The target is PqqA binding protein: MSLPSLDSVPMLRRGFRFQFEPAQDCHVLLYPEGMVKLNDSAGEILKLVDGRRDVAAIVAALRERFPEVPGIDEDILAFLEVAHAQFWIELQ

The starting nanobody, numbered sequentially rather than by an antibody scheme, is: QLQLVESGGGLVQAGGSLRLSCTASGSTYDMGWFRQGPGKEREFVAYISWEFGKTYYADSVKGRFTISRDNAKNTLYLQMNSLKSEDTAVYYCAADVFRFFEDKVWGKGTRVTVSS

In silico complex, binder last:
Amino acid sequence: MSLPSLDSVPMLRRGFRFQFEPAQDCHVLLYPEGMVKLNDSAGEILKLVDGRRDVAAIVAALRERFPEVPGIDEDILAFLEVAHAQFWIELQ
Amino acid sequence: QLQLVESGGGLVQAGGSLRLSCTASGSTYDMGWFRQGPGKEREFVAYISWEFGKTYYADSVKGRFTISRDNAKNTLYLQMNSLKSEDTAVYYCAADVFRFFEDKVWGKGTRVTVSS
């Protein structure tokens, strides 16, 4: 698996639902067979996965919010690679 | 196995300050402080994300408590100012052990008692 290109557009795969779950006190991905509990960093990235903005736009938005974080693009790409490998997202 | 060791708890007068420390024996990701008061369920106090350094606070402590971390020392801190009797609790450190996943390891806790 190569890293996602900056021009690709990530989108949740059909059947997955991203939300904050008060009972778990964290963001989750829900699907018919289960639930994935996500930490805060994963949650912040997934909030921007909308099937409309590309990876470059996601990086730009998070870099603007967290300007003091070095290497934030590498962190975002690492997450997207995990999410794609886990079949949570599609890359268009 | 990852271990978290809290320290810095003790007895302090209302209005006083206390700094808690939590040293991790290995790699951690997101970290936070939780507390359990007498007869209460464990509740969230403060949290800091690993990738983004974003901090979160419970409304009851906002403006009085400050979470921070020192990655070189592998240590999480909670600076507690303007302490109230309601802050009396056992304070627990928690850390995520896998990147991107919420899967916490917990410390054994350190007791904070705020006297009037």

All structures and outcomes here are computed rather than measured, with each effect resting on how a structure prediction model scores the interface.

## Step 1: F52I

What happens when F52I puts a branched side chain in the binder's CDR2 loop? The result is a predicted loss against the starting design, our reference until something beats it. F52 rests against target residues S41, E44, I45, F66 and I72, a largely hydrophobic patch. Isoleucine is also hydrophobic but may fill this space less well, although the model cannot place the variant reliably.

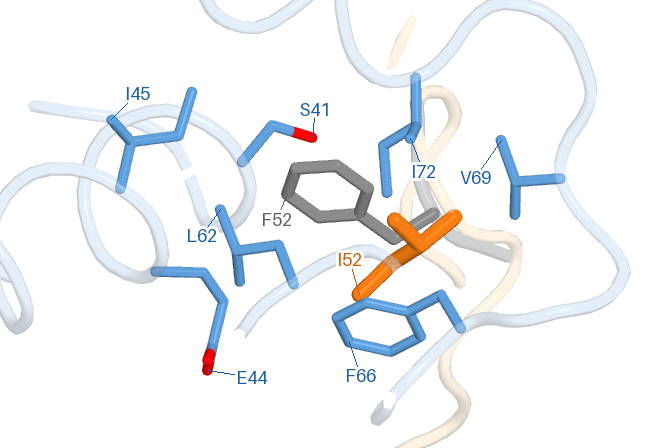
F52I is laid onto the reference pose near target I45, F66 and I72, with the old side chain gray, the new one orange and target residues blue. In every panel, a dashed line is a polar contact in that particular model; a bond that most other predictions lack is treated as absent in the text.

## Step 2: F101Y

Does an added hydroxyl, through F101Y in the binder's CDR3, make a difference? It brings a predicted gain, and this variant becomes the reference. Both rings lie against target V36 and W88, so tyrosine preserves the packing while adding a polar tip. The contacts, being the same, do not explain the gain.

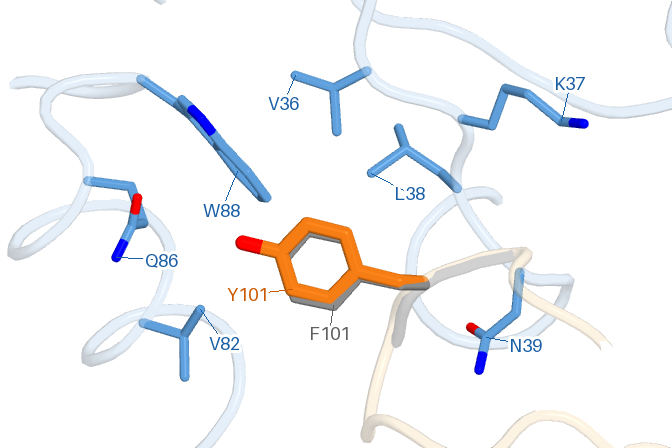
F101Y is shown with target V36, V82, Q86 and W88.

## Step 3: E51F

How does CDR2 respond when E51F trades an acid for a ring? The variant comes out far behind in the prediction. Binder E51 hydrogen-bonds to target S41 and sits against target D75, despite their shared negative charge. Phenylalanine removes that repulsion, but its side chain cannot hydrogen-bond, which may matter more. Its own placement is uncertain.

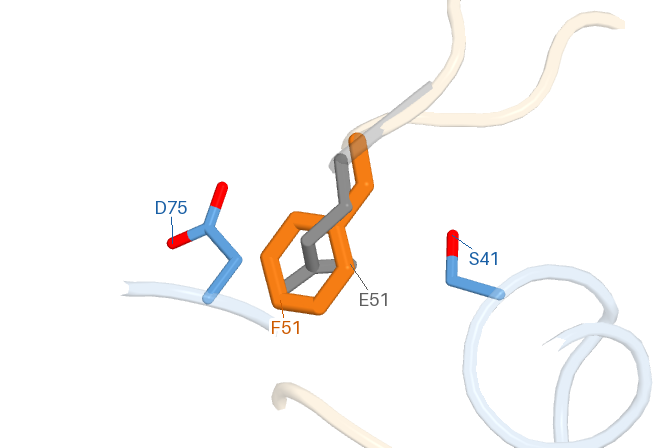
E51F appears beside target S41 and D75.

## Step 4: F52D

What about a small acid in the binder, with F52D? This is predicted to be very damaging, and no dependable pose emerges. The original ring meets target I45, F66 and I72, nonpolar groups that offer a charge little compensation for losing water. Target E44 might also repel the aspartate.

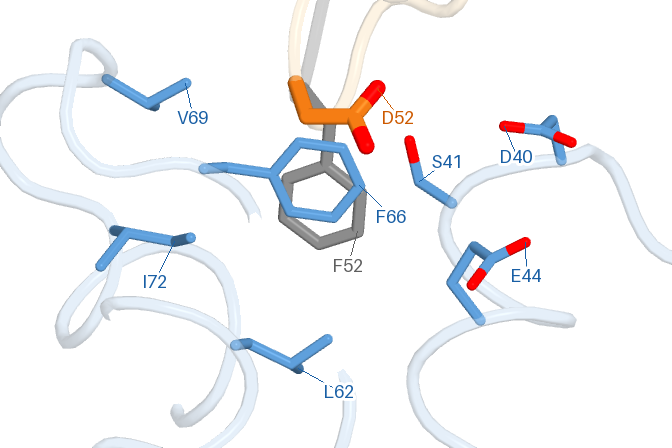
F52D is overlaid on the reference pose near target E44, F66 and I72.

## Step 5: Y101G

Suppose Y101G removes a binder side chain altogether: what follows? A large predicted loss follows. Glycine has nothing to replace the ring that covers target V36 and W88, and it may also loosen CDR3. Both explanations are inferences, since the variant's pose is unresolved.

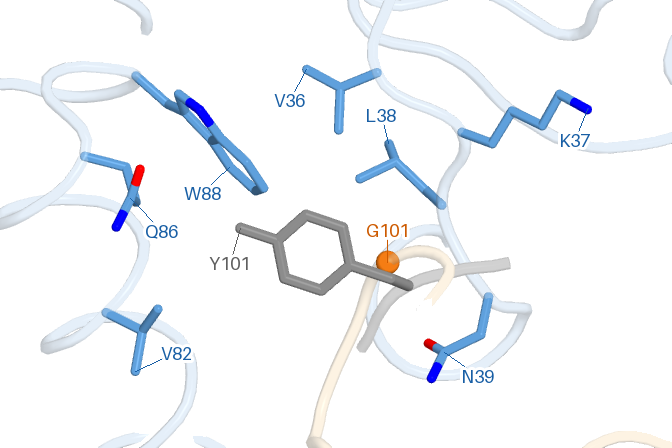
The Y101G site is shown with target V36 and W88.

## Step 6: D30R

How does a charge reversal in CDR1, D30R, fare? It is far inferior by the score. Binder D30 touches target N39 and hydrogen-bonds to the backbone of target D40, at the start of a helix. Exposed backbone NH groups at such a site generally suit a short, negative acceptor. Arginine, a long, positive donor, probably cannot take that role, and the model finds no convincing placement.

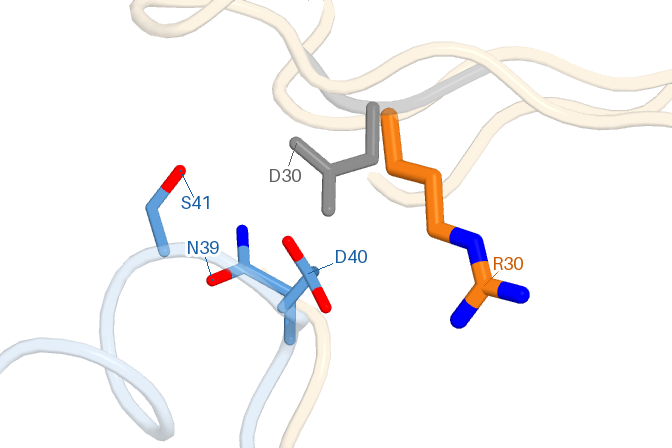
D30R is superimposed on the reference pose beside target N39, D40 and S41.

## Step 7: F52R

What does a long, positive side chain do when F52R brings it into the binder? Predicted affinity is much lower. Arginine could in principle pair with target E44, but no trustworthy pose supports that. More likely, its charged tip suits target I45, F66 and I72 poorly compared with the phenyl ring.

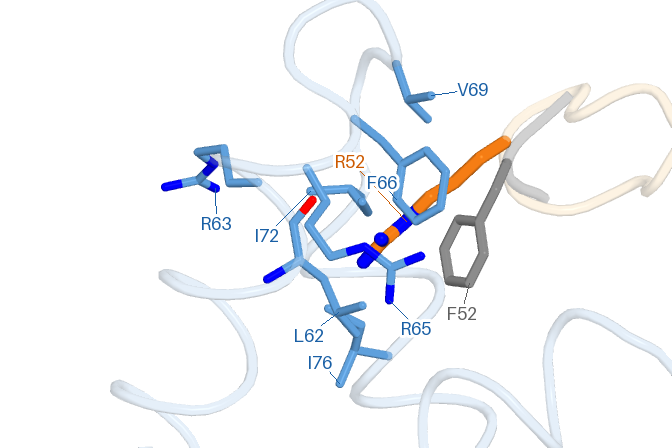
F52R is laid onto the reference pose among target L62, R65, F66 and I72.

## Step 8: E51N

Where does a neutral, polar change, E51N, leave the binder? It lands well behind the reference, with a large predicted loss. Asparagine avoids glutamate's repulsion with target D75, yet it is shorter and may miss the hydrogen bond to target S41. The geometry remains unsettled, but polarity alone seems insufficient.

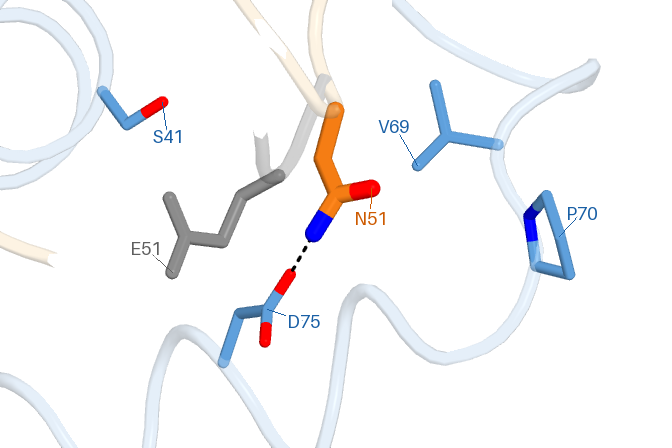
E51N is drawn with target S41, V69, P70 and D75.

## Step 9: F100M

What comes of exchanging a CDR3 ring for a flexible chain, through F100M? The exchange is predicted to be highly damaging. Binder F100 nestles against target A42, A78, F79 and V82, all in helices, while its backbone hydrogen-bonds to that of target N39. Methionine has no reliable modelled position, and may lack the breadth and rigidity to fill this hydrophobic site.

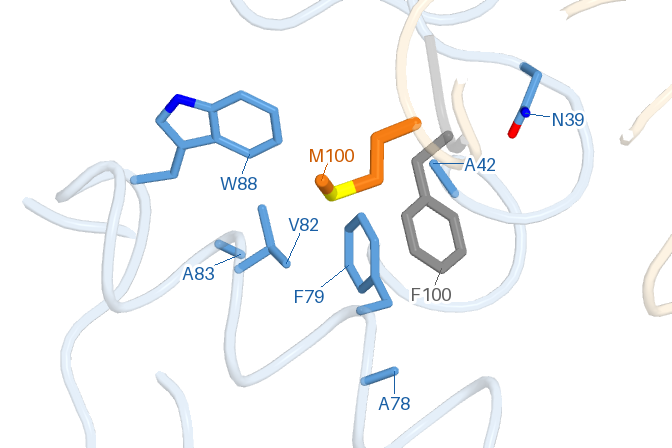
F100M appears among target N39, A42, A78, F79 and V82.

## Step 10: Y101A

How does a methyl group serve the binder in Y101A? The variant falls far behind in the prediction and lacks a clear pose. Alanine restrains the backbone more than glycine does, yet both lose heavily. That points toward the missing ring against target V36 and W88 as the shared cause.

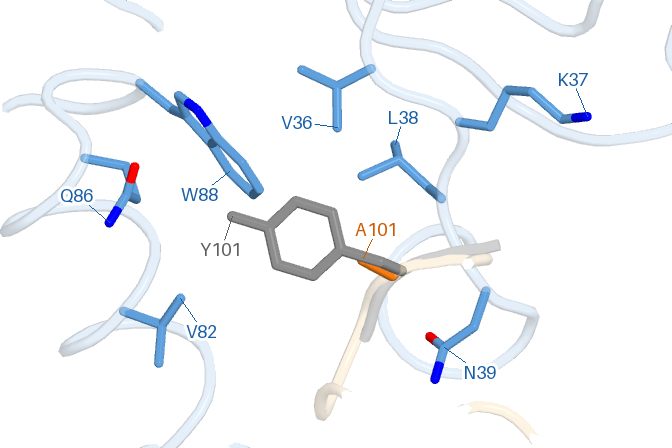
Y101A is shown near target V36, V82 and W88.

## Step 11: F52Y

What does an extra hydroxyl do in CDR2, with F52Y? It produces a large predicted loss. The ring that meets target I45, F66 and I72 survives, but its new tip may be crowded or buried without a partner; the pose is too uncertain to tell. The same chemical change helps at binder position 101, so surroundings decide what counts as conservative.

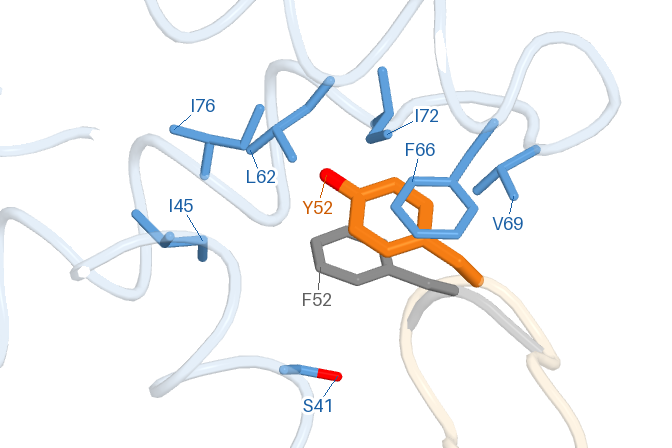
F52Y is overlaid on the reference pose near target I45, L62, F66 and I72.

## Step 12: S49R

What if S49R makes a small CDR2 residue large and positive? Predicted affinity drops sharply. Binder S49 lies against target D40, so a salt bridge looks plausible on paper. The model, however, settles on no credible arrangement, perhaps because a space that fits serine cannot hold arginine.

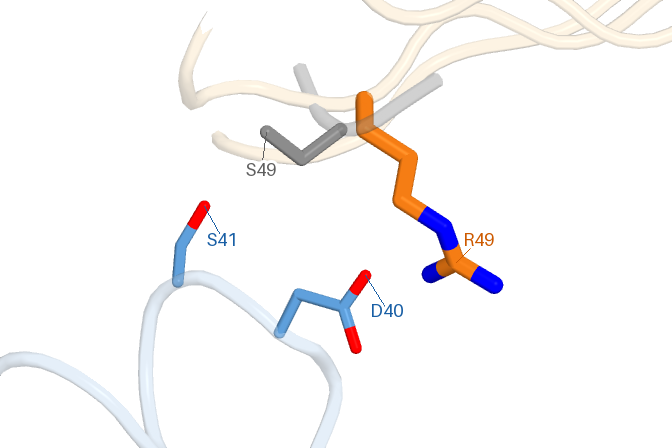
S49R is drawn beside target D40 and S41.

## Step 13: F52I with Y101

How does F52I fare now that the binder carries Y101? It is far inferior by the score, a larger loss than in step 1, and again has no secure pose. The contacts do not explain the difference in size. Every replacement tried suggests that the patch around target I45, F66 and I72 prefers a flat, wholly nonpolar ring.

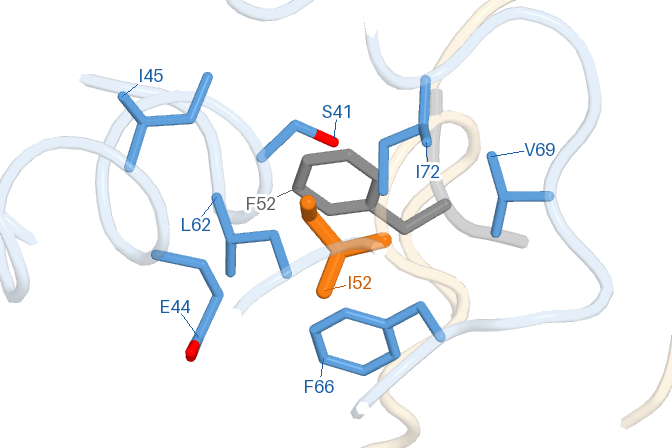
F52I appears with target S41, E44, I45, F66 and I72.

## Step 14: Y56R

What happens when Y56R places arginine at the far end of CDR2? The change is predicted to be advantageous and joins F101Y in the reference. Binder Y56 touches and hydrogen-bonds to target D40. R56 instead forms a salt bridge with it, hydrogen-bonds to the backbone of target D25 and leans on target F20.

Elsewhere, binder D30 gains hydrogen bonds to target S41, and binder F44 meets target D25. Charge pairing probably helps, possibly along with these adjustments. Compared with position 49, this site may give arginine more room to approach the same acid.

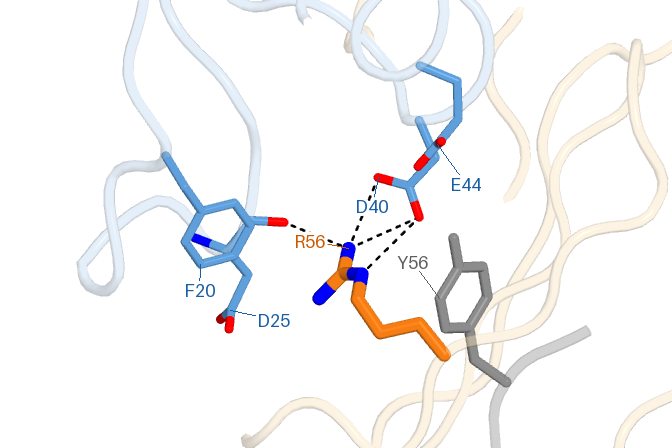
Y56R is shown with target F20, D25, D40 and E44.

## Step 15: Y101V

How does a compact hydrophobic residue compare with the binder's tyrosine, in Y101V? It comes out behind in the prediction. Valine still touches target W88 but no longer reaches target V36. Binder R56 also loses target F20, binder E102 loses its packing against target C26 and L38, and binder D30 ends up near the like-charged target D40. A ring's reach seems to help seat this part of CDR3.

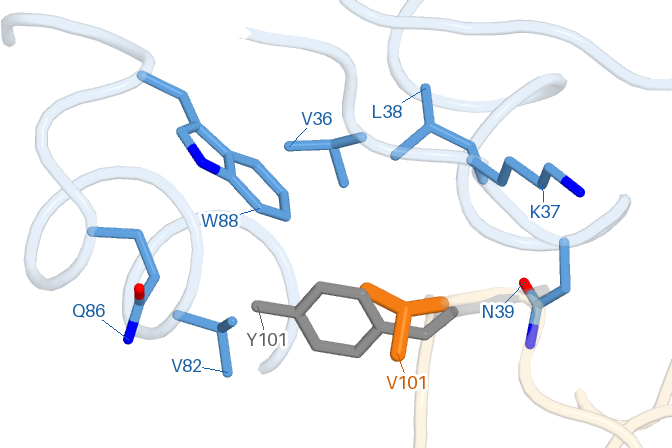
Y101V is drawn near target V36, L38 and W88.

## Step 16: E102R

What does reversing a CDR3 charge through E102R do? Predicted affinity is higher, and the variant becomes the reference. Binder E102 forms a salt bridge with target K37. R102 gives that up for one with target D40, keeps the backbone hydrogen bond to K37 and adds a hydrogen bond to the backbone of target D25.

Its packing retains target C26 and K37 and shifts from L38 to N39. Meanwhile, binder Y47 loses contact with target D40, and binder D30 sits close to that acid. The new polar contacts apparently outweigh these costs, so an existing salt bridge need not be the best use of a position.

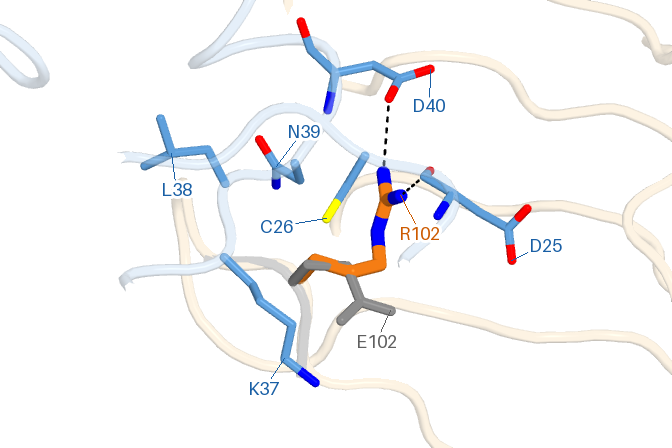
E102R appears with target D25, C26, K37, N39 and D40.

## Step 17: E51F with R56 and R102

How does E51F behave with both arginines in the binder? It gives a predicted loss, though a smaller one than in step 3. F51 lies against target S41, I45 and D75, but glutamate's hydrogen bonds to S41 are gone. Binder F52 gains contact with target L62, binder R99 gains a backbone hydrogen bond to target N39, and binder K54 nears the like-charged target R65. The added contacts seem not to repay the lost bonding to S41.

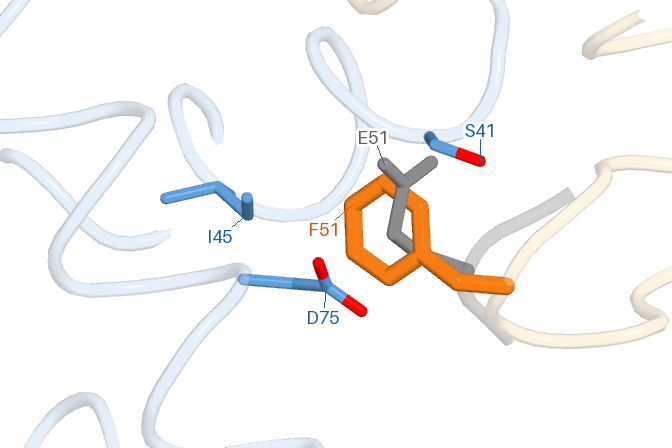
E51F is shown against target S41, I45 and D75.

## The best design and what the target wants

Which variant leads the series? It carries F101Y, Y56R and E102R, is far superior to the start by the score, and has a confidently predicted interface.

Its sequence is: QLQLVESGGGLVQAGGSLRLSCTASGSTYDMGWFRQGPGKEREFVAYISWEFGKTRYADSVKGRFTISRDNAKNTLYLQMNSLKSEDTAVYYCAADVFRFYRDKVWGKGTRVTVSS

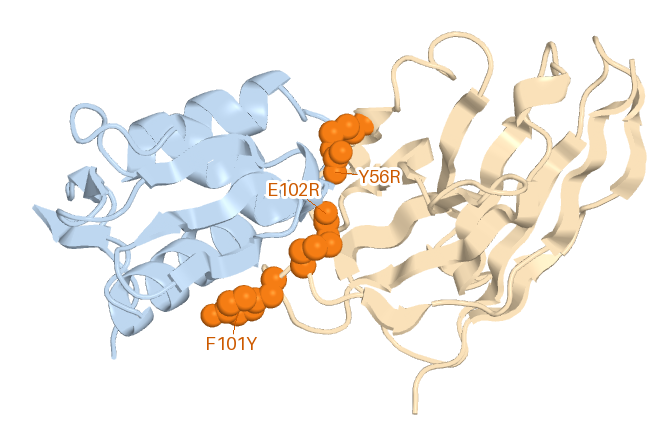
The whole final complex shows the target in pale blue and the binder in pale orange, with the side chains from Y56R, F101Y and E102R as orange spheres.

The predictions favor aromatic rings on the target's hydrophobic patches. Binder position 52 does best with phenylalanine against target I45, F66 and I72, and position 100 with phenylalanine against target A42, A78, F79 and V82. Position 101 favors a ring spanning target V36 and W88, with tyrosine ahead of phenylalanine.

Around target D40 and S41, the predictions favor well-placed polar groups. Arginines at binder positions 56 and 102 reach both target D40 and the backbone of target D25, while binder D30 and E51 supply hydrogen bonds despite nearby negative charges. Binder K54 and R99 form salt bridges with target E44 and D75 respectively, although no step tests their worth.

The changes to avoid, by these predictions, are shrinking binder residue 101, replacing the ring at 100 with a flexible chain, and putting a branched, charged or hydroxyl-bearing side chain at 52. The same goes for trading E51 for asparagine or phenylalanine, and for arginine at 30 or 49. Positive charge near target D40 appears to pay only where the side chain has room to reach it.